The target was a DUF1918 domain-containing protein.

Target sequence: MHAQPGDWLVVKGVRLDLPEQRGRIVATGKPDGSPPFTVRWLADDRVTTVFPGSDAVVLTETEIAEQDRKERSRFERLRALRRAKRGAHDART

Starting minibinder sequence: MRLIELLERAEIELVESSEDLTIYRIRFPHPDLGELTMTIKDYPRRGYFSVEIDPPPDVDPAEVAREFGSNDAEFARDVKRIVEELRRRARQ

Structure prediction before any mutation:
Amino acid sequence: MHAQPGDWLVVKGVRLDLPEQRGRIVATGKPDGSPPFTVRWLADDRVTTVFPGSDAVVLTETEIAEQDRKERSRFERLRALRRAKRGAHDART
Amino acid sequence: MRLIELLERAEIELVESSEDLTIYRIRFPHPDLGELTMTIKDYPRRGYFSVEIDPPPDVDPAEVAREFGSNDAEFARDVKRIVEELRRRARQ
């Protein structure tokens, strides 16, 4: 696993109902970009040293933006489907 | 000083315990870095772990990385020994 400063560390939630955690990688422990990473966490702004496991991935800024675009598009399709189903039930007396 | 020796004076909390994941939170003094909080996520079915170390606010994170990141294989062995010892103590 390799990173550059400015990349994101994305860690899976520990349970199904918990969201993934995202942290900005501000430094790498070695010049080749390998761990440990110095990470500034989005949720609470803490800065920690992380030795990542396979529960984490490194994404570039561009990849994070693309992931978010895909999730917004999926959410909008699901929301539209739910609204259409609710409207059909309500309109049918 | 070896990681396992630092943990002799540690306060240890079991944060999560399931078949798929065990999370320990460990607070311990370091002679040069002050009080550190270490979180270990152990995935027994997957055979790996992750570690996060949260230093005091006045400590440069680069010092933590140098202290614990200089030898990946040694660090991994030390964490596994710690997890095994914590599991033994929990049964007693």
């Amino acid at each position: 696993m390799h990173a550059q400063p400015g990349d994101w560390l994305v860690v899976k939630g520990v349970r199904l109902d918990l969201p993934e955690q995202r942290g900005r990688i501000v430094a790498t422990g070695k010049p080749d970009g390998s761990p440990p990473f110095t990470v500034r966490w989005l949720a609470d702004d803490r800065v920690t040293t992380v030795f990542p496991g396979s529960d984490a991935v490194v994404l570039t800024e561009t990849e994070i933006a693309e992931q978010d675009r895909k999730e917004r598009s999926r959410f909008e399709r699901l929301r539209a489907l739910r609204r259409a189903k609710r409207g059909a039930h309500d309109a049918r007396t | 000083m070896r990681l396992i020796e630092l943990l002799e004076r540690a306060e240890i909390e079991l944060v999560e315990s399931s078949e798929d994941l065990t999370i320990y939170r460990i607070r311990f003094p370091h002679p040069d870095l002050g009080e550190l909080t270490m979180t270990i996520k152990d995935y027994p079915r997957r055979g790996y772990f992750s570690v996060e170390i949260d230093p005091p606010p006045d400590v440069d994170p680069a010092e933590v990385a140098r202290e614990f990141g200089s030898n990946d294989a040694e660090f991994a062995r030390d964490v596994k020994r710690i997890v095994e010892e914590l599991r033994r103590r929990a049964r007693q």

Every structure and every effect on binding described here was predicted by computation, and none was measured.

The first trial combined L21->A, E52->F, F68->L and D72->N. Binder L21 lay against target V14, F68 against F51, and D72 paired with K30, while binder E52 hydrogen-bonded to target W41 and T48 and formed a salt bridge with target R46. The predicted effect was highly unfavorable for binding. The variant could not be placed reliably on the target, so its contacts offered no explanation, and the starting design was retained.

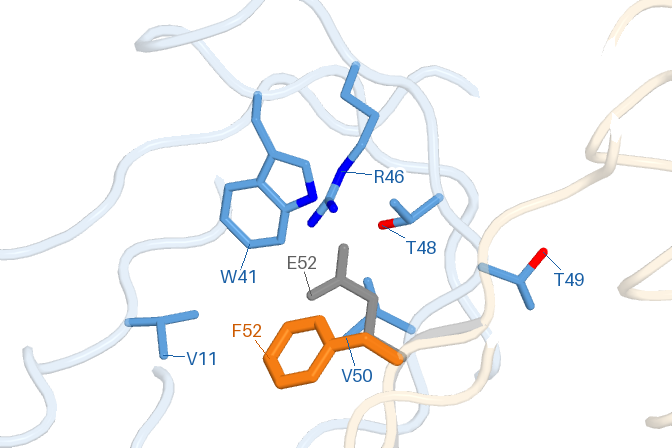
E52->F near target W41, R46 and T48, with the old side chain gray, the new one orange and target residues blue. The close-ups each come from a single predicted structure, whose polar contacts are dashed; the text follows the consensus of the predictions, so the two can differ.

The second trial made D72->L and A76->Y in the binder's third helix, where D72 paired with target K30 and A76 had no lasting contact. The modelled interface was better than that of the starting design, and both substitutions were carried forward. L72 settled against target P35 and F51, while Y76 met F51 and hydrogen-bonded to the backbone of P52. Together they probably buried enough nonpolar surface to outweigh the lost salt bridge.

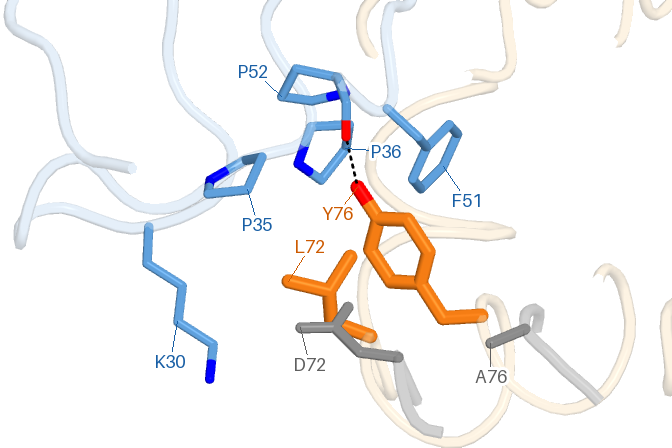
D72->L and A76->Y beside target K30, P35, F51 and P52.

Next came I53->Y, A65->E, F68->Y and F75->A. Binder I53 shared a backbone hydrogen bond with target T49 and, with F68 and F75, surrounded target F51; A65 grazed target P36, T38 and T49. This variant was predicted to be a far worse binder than the best design so far. It sat differently on the target, and none of the four new residues held a contact. Disruption of the cluster around F51 was a plausible cause.

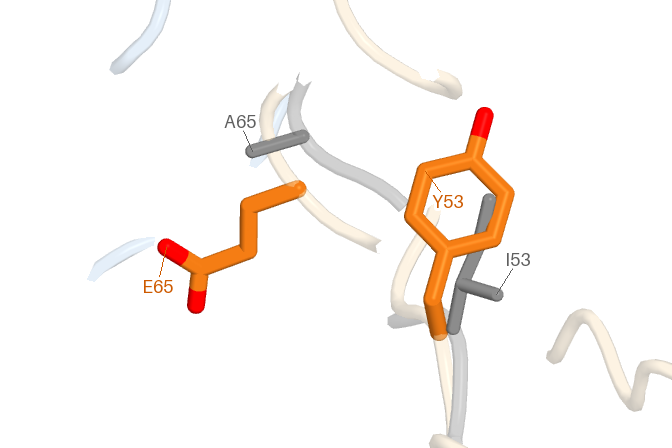
I53->Y and A65->E with the old binder superimposed on the new, and no target residue near enough to draw.

The fourth trial paired Y48->L with Y76->Q, replacing one tyrosine that rested on target S54 and D55 and another that engaged target F51 and P52. Much weaker binding was expected than for the best design so far. Neither new side chain stayed in touch with the target, and binder E52 and F68 lost contacts with W41 and F51, respectively. The damage seemed to spread across the interface, though either substitution could have started it.

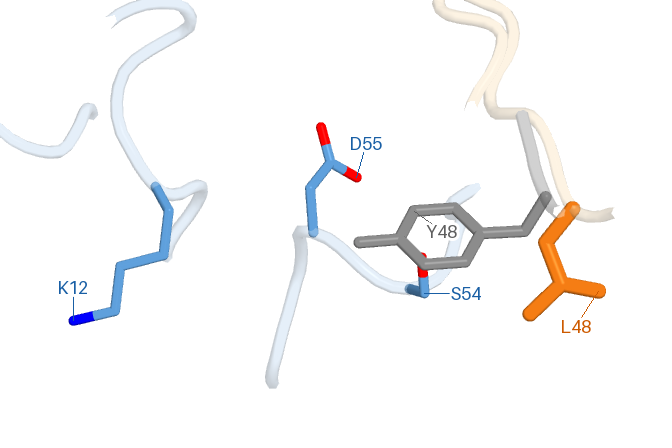
Y48->L beside target K12, S54 and D55.

I23->E replaced a side chain on the binder's second strand that leaned on target V14. With this substitution, binding was expected to decrease relative to the best design so far. E23 found no stable partner, and the salt bridge from binder K41 to target D55 vanished, as did the hydrogen bond from E52 to target W41. A carboxylate was presumably a poor neighbor for the nonpolar valine.

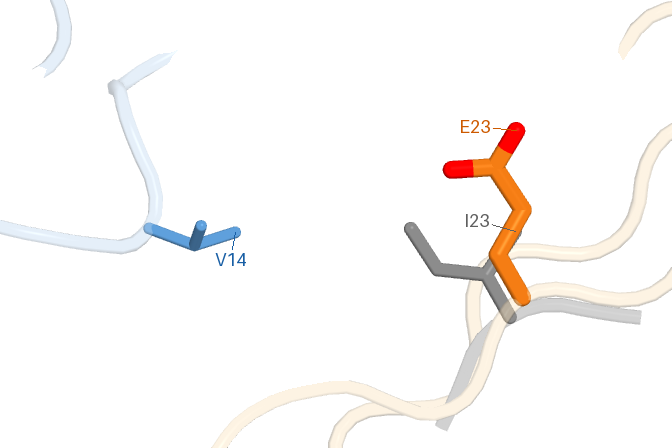
I23->E beside target V14.

A65->F enlarged a residue in the binder's second helix that only brushed target P36, T38 and T49. Predicted engagement of the target waned sharply. The ring reached target G29 and P36, but binder P61 lost its contact with V47 and a backbone hydrogen bond to T49. The added bulk probably wedged the helix away from the target strand.

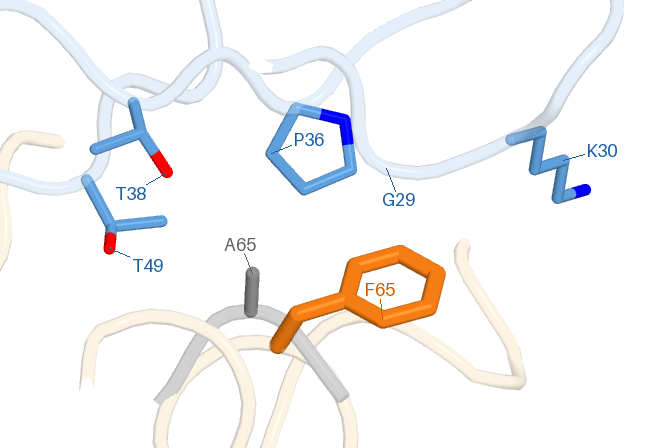
A65->F among target G29, P36, T38 and T49.

The seventh trial made Y48->D on the binder's fourth strand, where the tyrosine lay over target S54 and D55. The computed effect was favorable for binding, and the substitution was kept. D48 hydrogen-bonded to both the backbone and the side chain of S54, and binder R46 also gained a hydrogen bond to that serine. This target loop apparently suited a short hydrogen-bond acceptor better than a large ring.

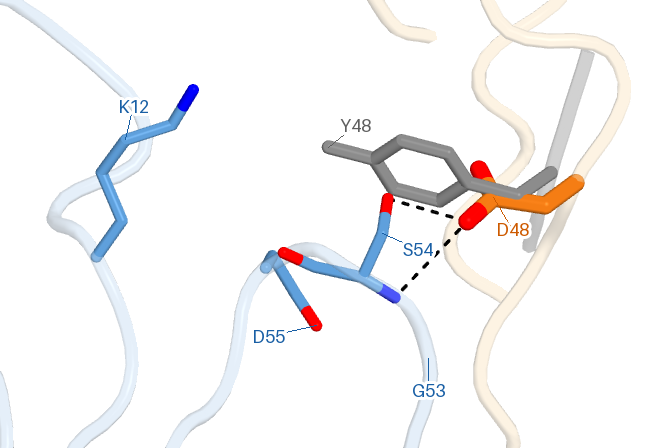
Y48->D beside target G53, S54 and D55.

The eighth trial brought together E16->F, L21->V, V83->I and A90->F. Of the old residues, only L21 had a steady partner, target V14. The predicted interface surpassed that of the best design so far, and all four were carried forward. F16 lay against target R15, V21 just skimmed V14, and I83 and F90 made no lasting contact. Aromatic rings pack well on arginine, which may explain the gain, but F16 was never tested alone.

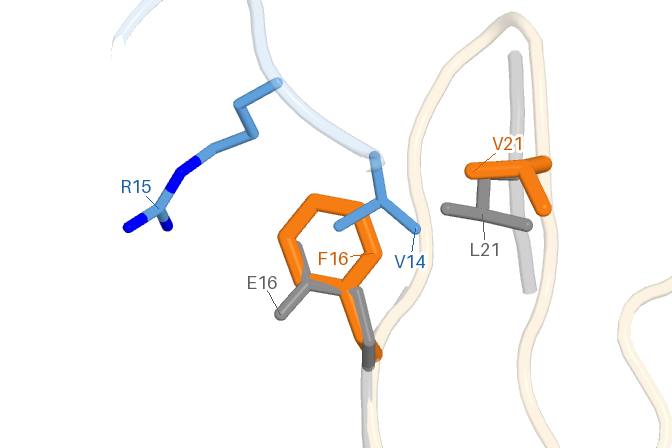
E16->F and L21->V beside target V14 and R15.

A62->L lengthened a residue in the binder's second helix that had no regular contact with the target. The variant was modelled as about as good a binder as the best design so far, and was not adopted. L62 reached target T38, and binder P61 regained its backbone hydrogen bond to T49. These additions were perhaps too peripheral to matter.

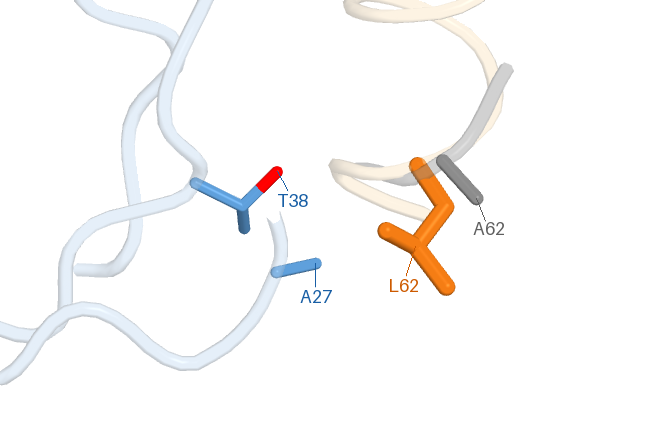
A62->L near target A27 and T38.

I53->L altered a binder residue whose backbone was hydrogen-bonded to that of target T49. Binding was predicted to be roughly on par with the best design so far, which stayed in place. L53 kept the same bond, probably because strand pairing depends on the main chain and could accept a similarly sized nonpolar side chain.

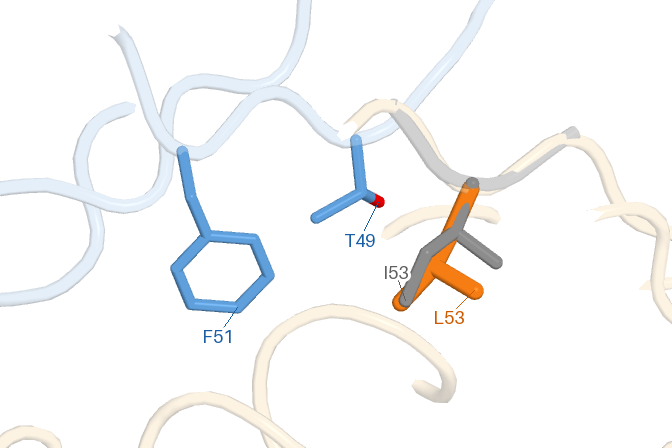
I53->L beside target T49 and F51.

R46->K changed the binder loop residue that hydrogen-bonded to the backbone and side chain of target S54. Binding was expected to stay about level with the best design so far, and arginine was retained. The lysine gave up those bonds and sat near the like charge of target K12. That this cost so little suggested that the arginine's bonds contributed only modestly.

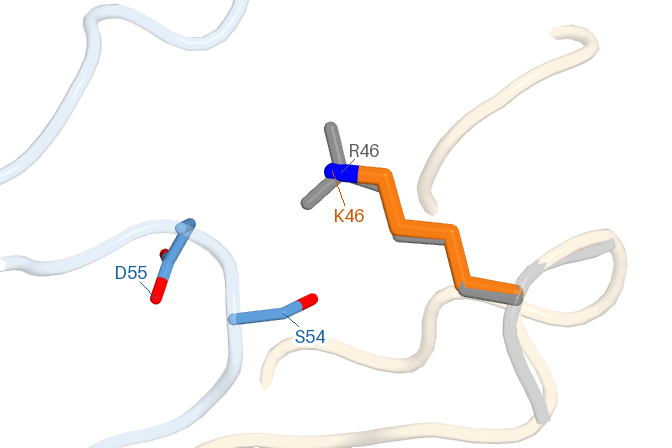
Binder R46->K near target S54 and D55.

The twelfth trial combined S50->D, V51->A, I53->V and A65->S. Binder S50 touched target P52, V51 met F51 through both backbone and side chain, I53 paired with T49, and A65 lightly met P36, T38 and T49. Modelled engagement of the target weakened. The backbone bonds survived, but A51 no longer packed against F51, and D50, still on P52, brought its charge near target D55. S65 made only glancing contacts. Lost packing, repulsion or both could have been responsible.

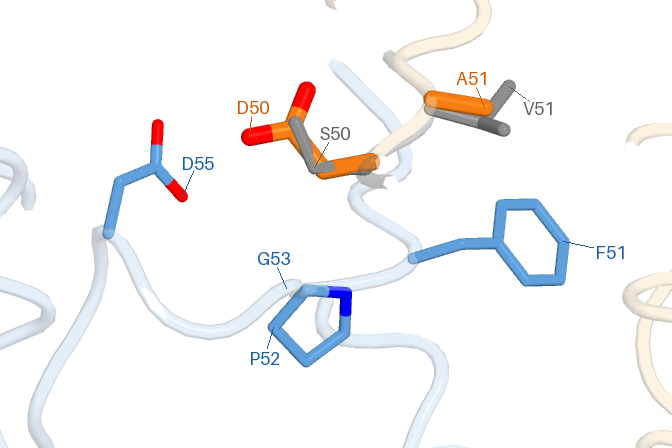
S50->D and V51->A beside target F51, P52 and D55.

V51->Y changed only the binder valine that paired with the backbone of target F51 and nestled against that residue. The predicted effect was strongly unfavorable for binding. Y51 preserved both interactions, and binder E52 picked up target V50, but L72 lost its hold on target P35. The larger ring probably crowded the side chains already gathered around F51.

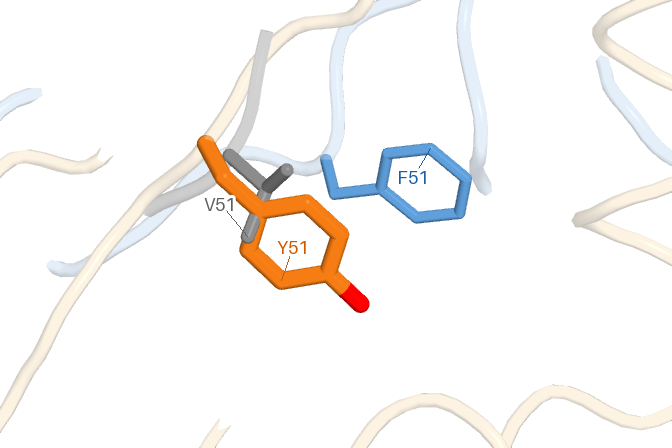
Binder V51->Y beside target F51.

E52->Y replaced the glutamate that hydrogen-bonded to target W41 and T48 and paired with target R46. The computed interface was about equal to that of the best design so far, so glutamate stayed. Y52 lay across target W41, T48 and V50, while binder D54 traded its salt bridge with target R46 for a hydrogen bond to T48. Aromatic packing seemed to compensate for the lost polar bonds.

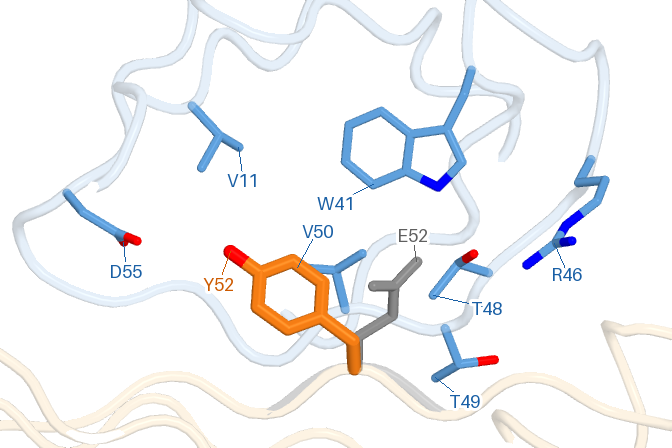
E52->Y among target W41, R46, T48 and V50.

The fifteenth trial joined V15->L to R46->K. Binder V15 had no steady partner, whereas binder R46 bonded to target S54. The variant was predicted to bind about as well as the best design so far, and was set aside. L15 did not engage the target and K46 again lay near target K12, consistent with neither position bearing much load.

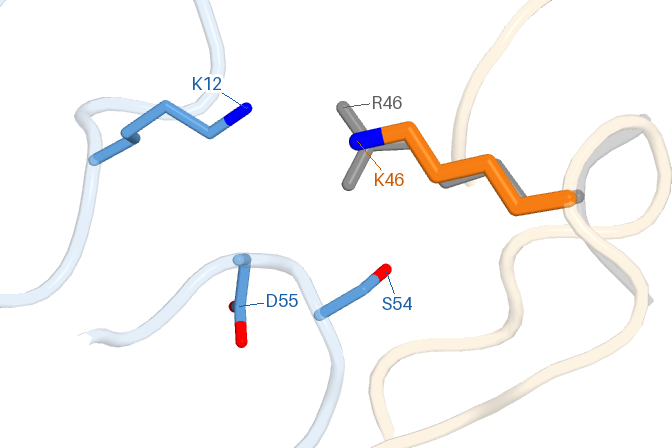
Binder R46->K near target K12, S54 and D55.

M1->L, V15->E, R46->K and P55->G followed. Binder M1 and V15 lacked stable contacts, R46 bonded to target S54, and P55 grazed target V47. Expected binding was comparable to that of the best design so far, which was retained. L1, E15 and G55 held no contacts, K46 approached target K12, and binder V64 let go of target T49. The lost contacts were apparently dispensable here.

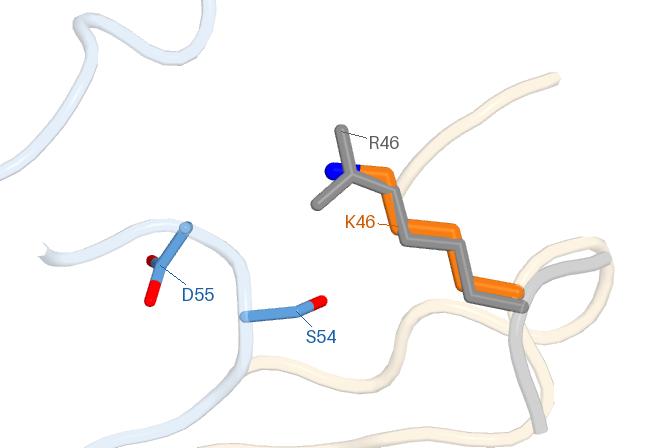
Binder R46->K beside target S54 and D55.

The seventeenth trial made D48->S, D54->E, Y76->R and R81->E. Binder D48 bonded to target S54, D54 met target R46 and T48, Y76 rested on F51, and R81 had no partner on the target. Binding was expected to remain about level with the best design so far, and none was adopted. S48 and E54 reproduced the old contacts, R76 merely brushed target P52, and E81 stayed unengaged. The remaining residues around F51 may have covered for the missing tyrosine.

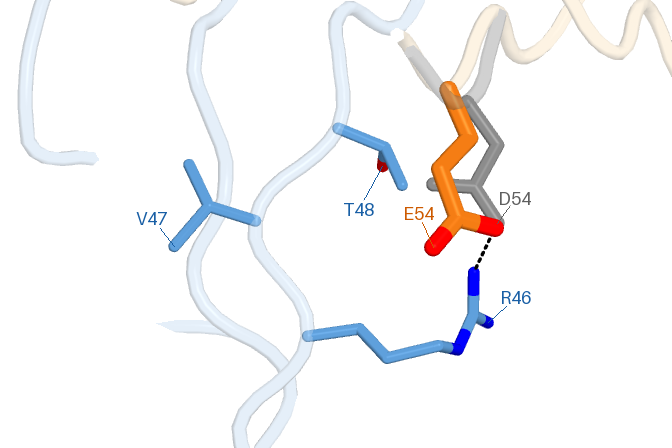
D54->E beside target R46, V47 and T48.

The best design overall came from the eighth trial and was predicted to bind far better than the start. It carried E16->F, L21->V, Y48->D, D72->L, A76->Y, V83->I and A90->F.

Final sequence: MRLIELLERAEIELVFSSEDVTIYRIRFPHPDLGELTMTIKDYPRRGDFSVEIDPPPDVDPAEVAREFGSNLAEFYRDVKRIIEELRRRFRQ

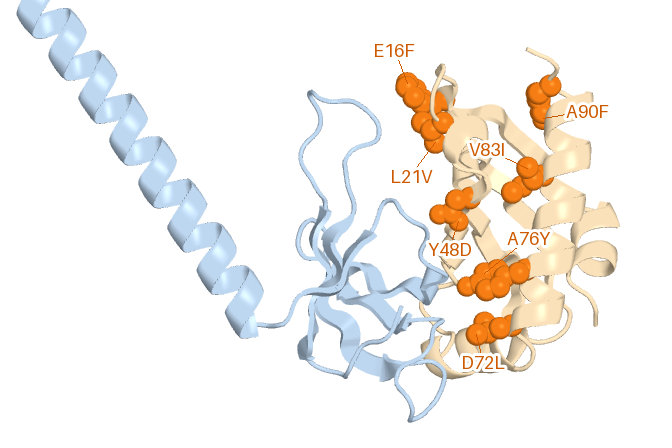
The whole final complex, with the target pale blue, the binder pale orange and side chains that differ from the start as orange spheres.

The predictions favored a binder that paired its strand with target T49 and F51 through positions 53 and 51, and enclosed F51 in hydrophobic side chains: valine at 51, phenylalanines at 68 and 75, and the jointly introduced L72 and Y76. Isoleucine or leucine served at 53. Target V14 was better matched by a nonpolar residue at binder position 23, and target R15 possibly by an aromatic one at 16.

Around that core, the predictions favored a short hydrogen-bonding residue at binder position 48 for target S54, with K41 and Y43 facing target D55. Position 52 accepted glutamate or tyrosine, and either acid at 54 paired with target R46, while binder positions 15, 46 and 62 tolerated the changes tried. The predictions argued against large rings at 51 or 65, a negative charge at 23, and combined substitutions that removed the packing of V51 or F75 against target F51.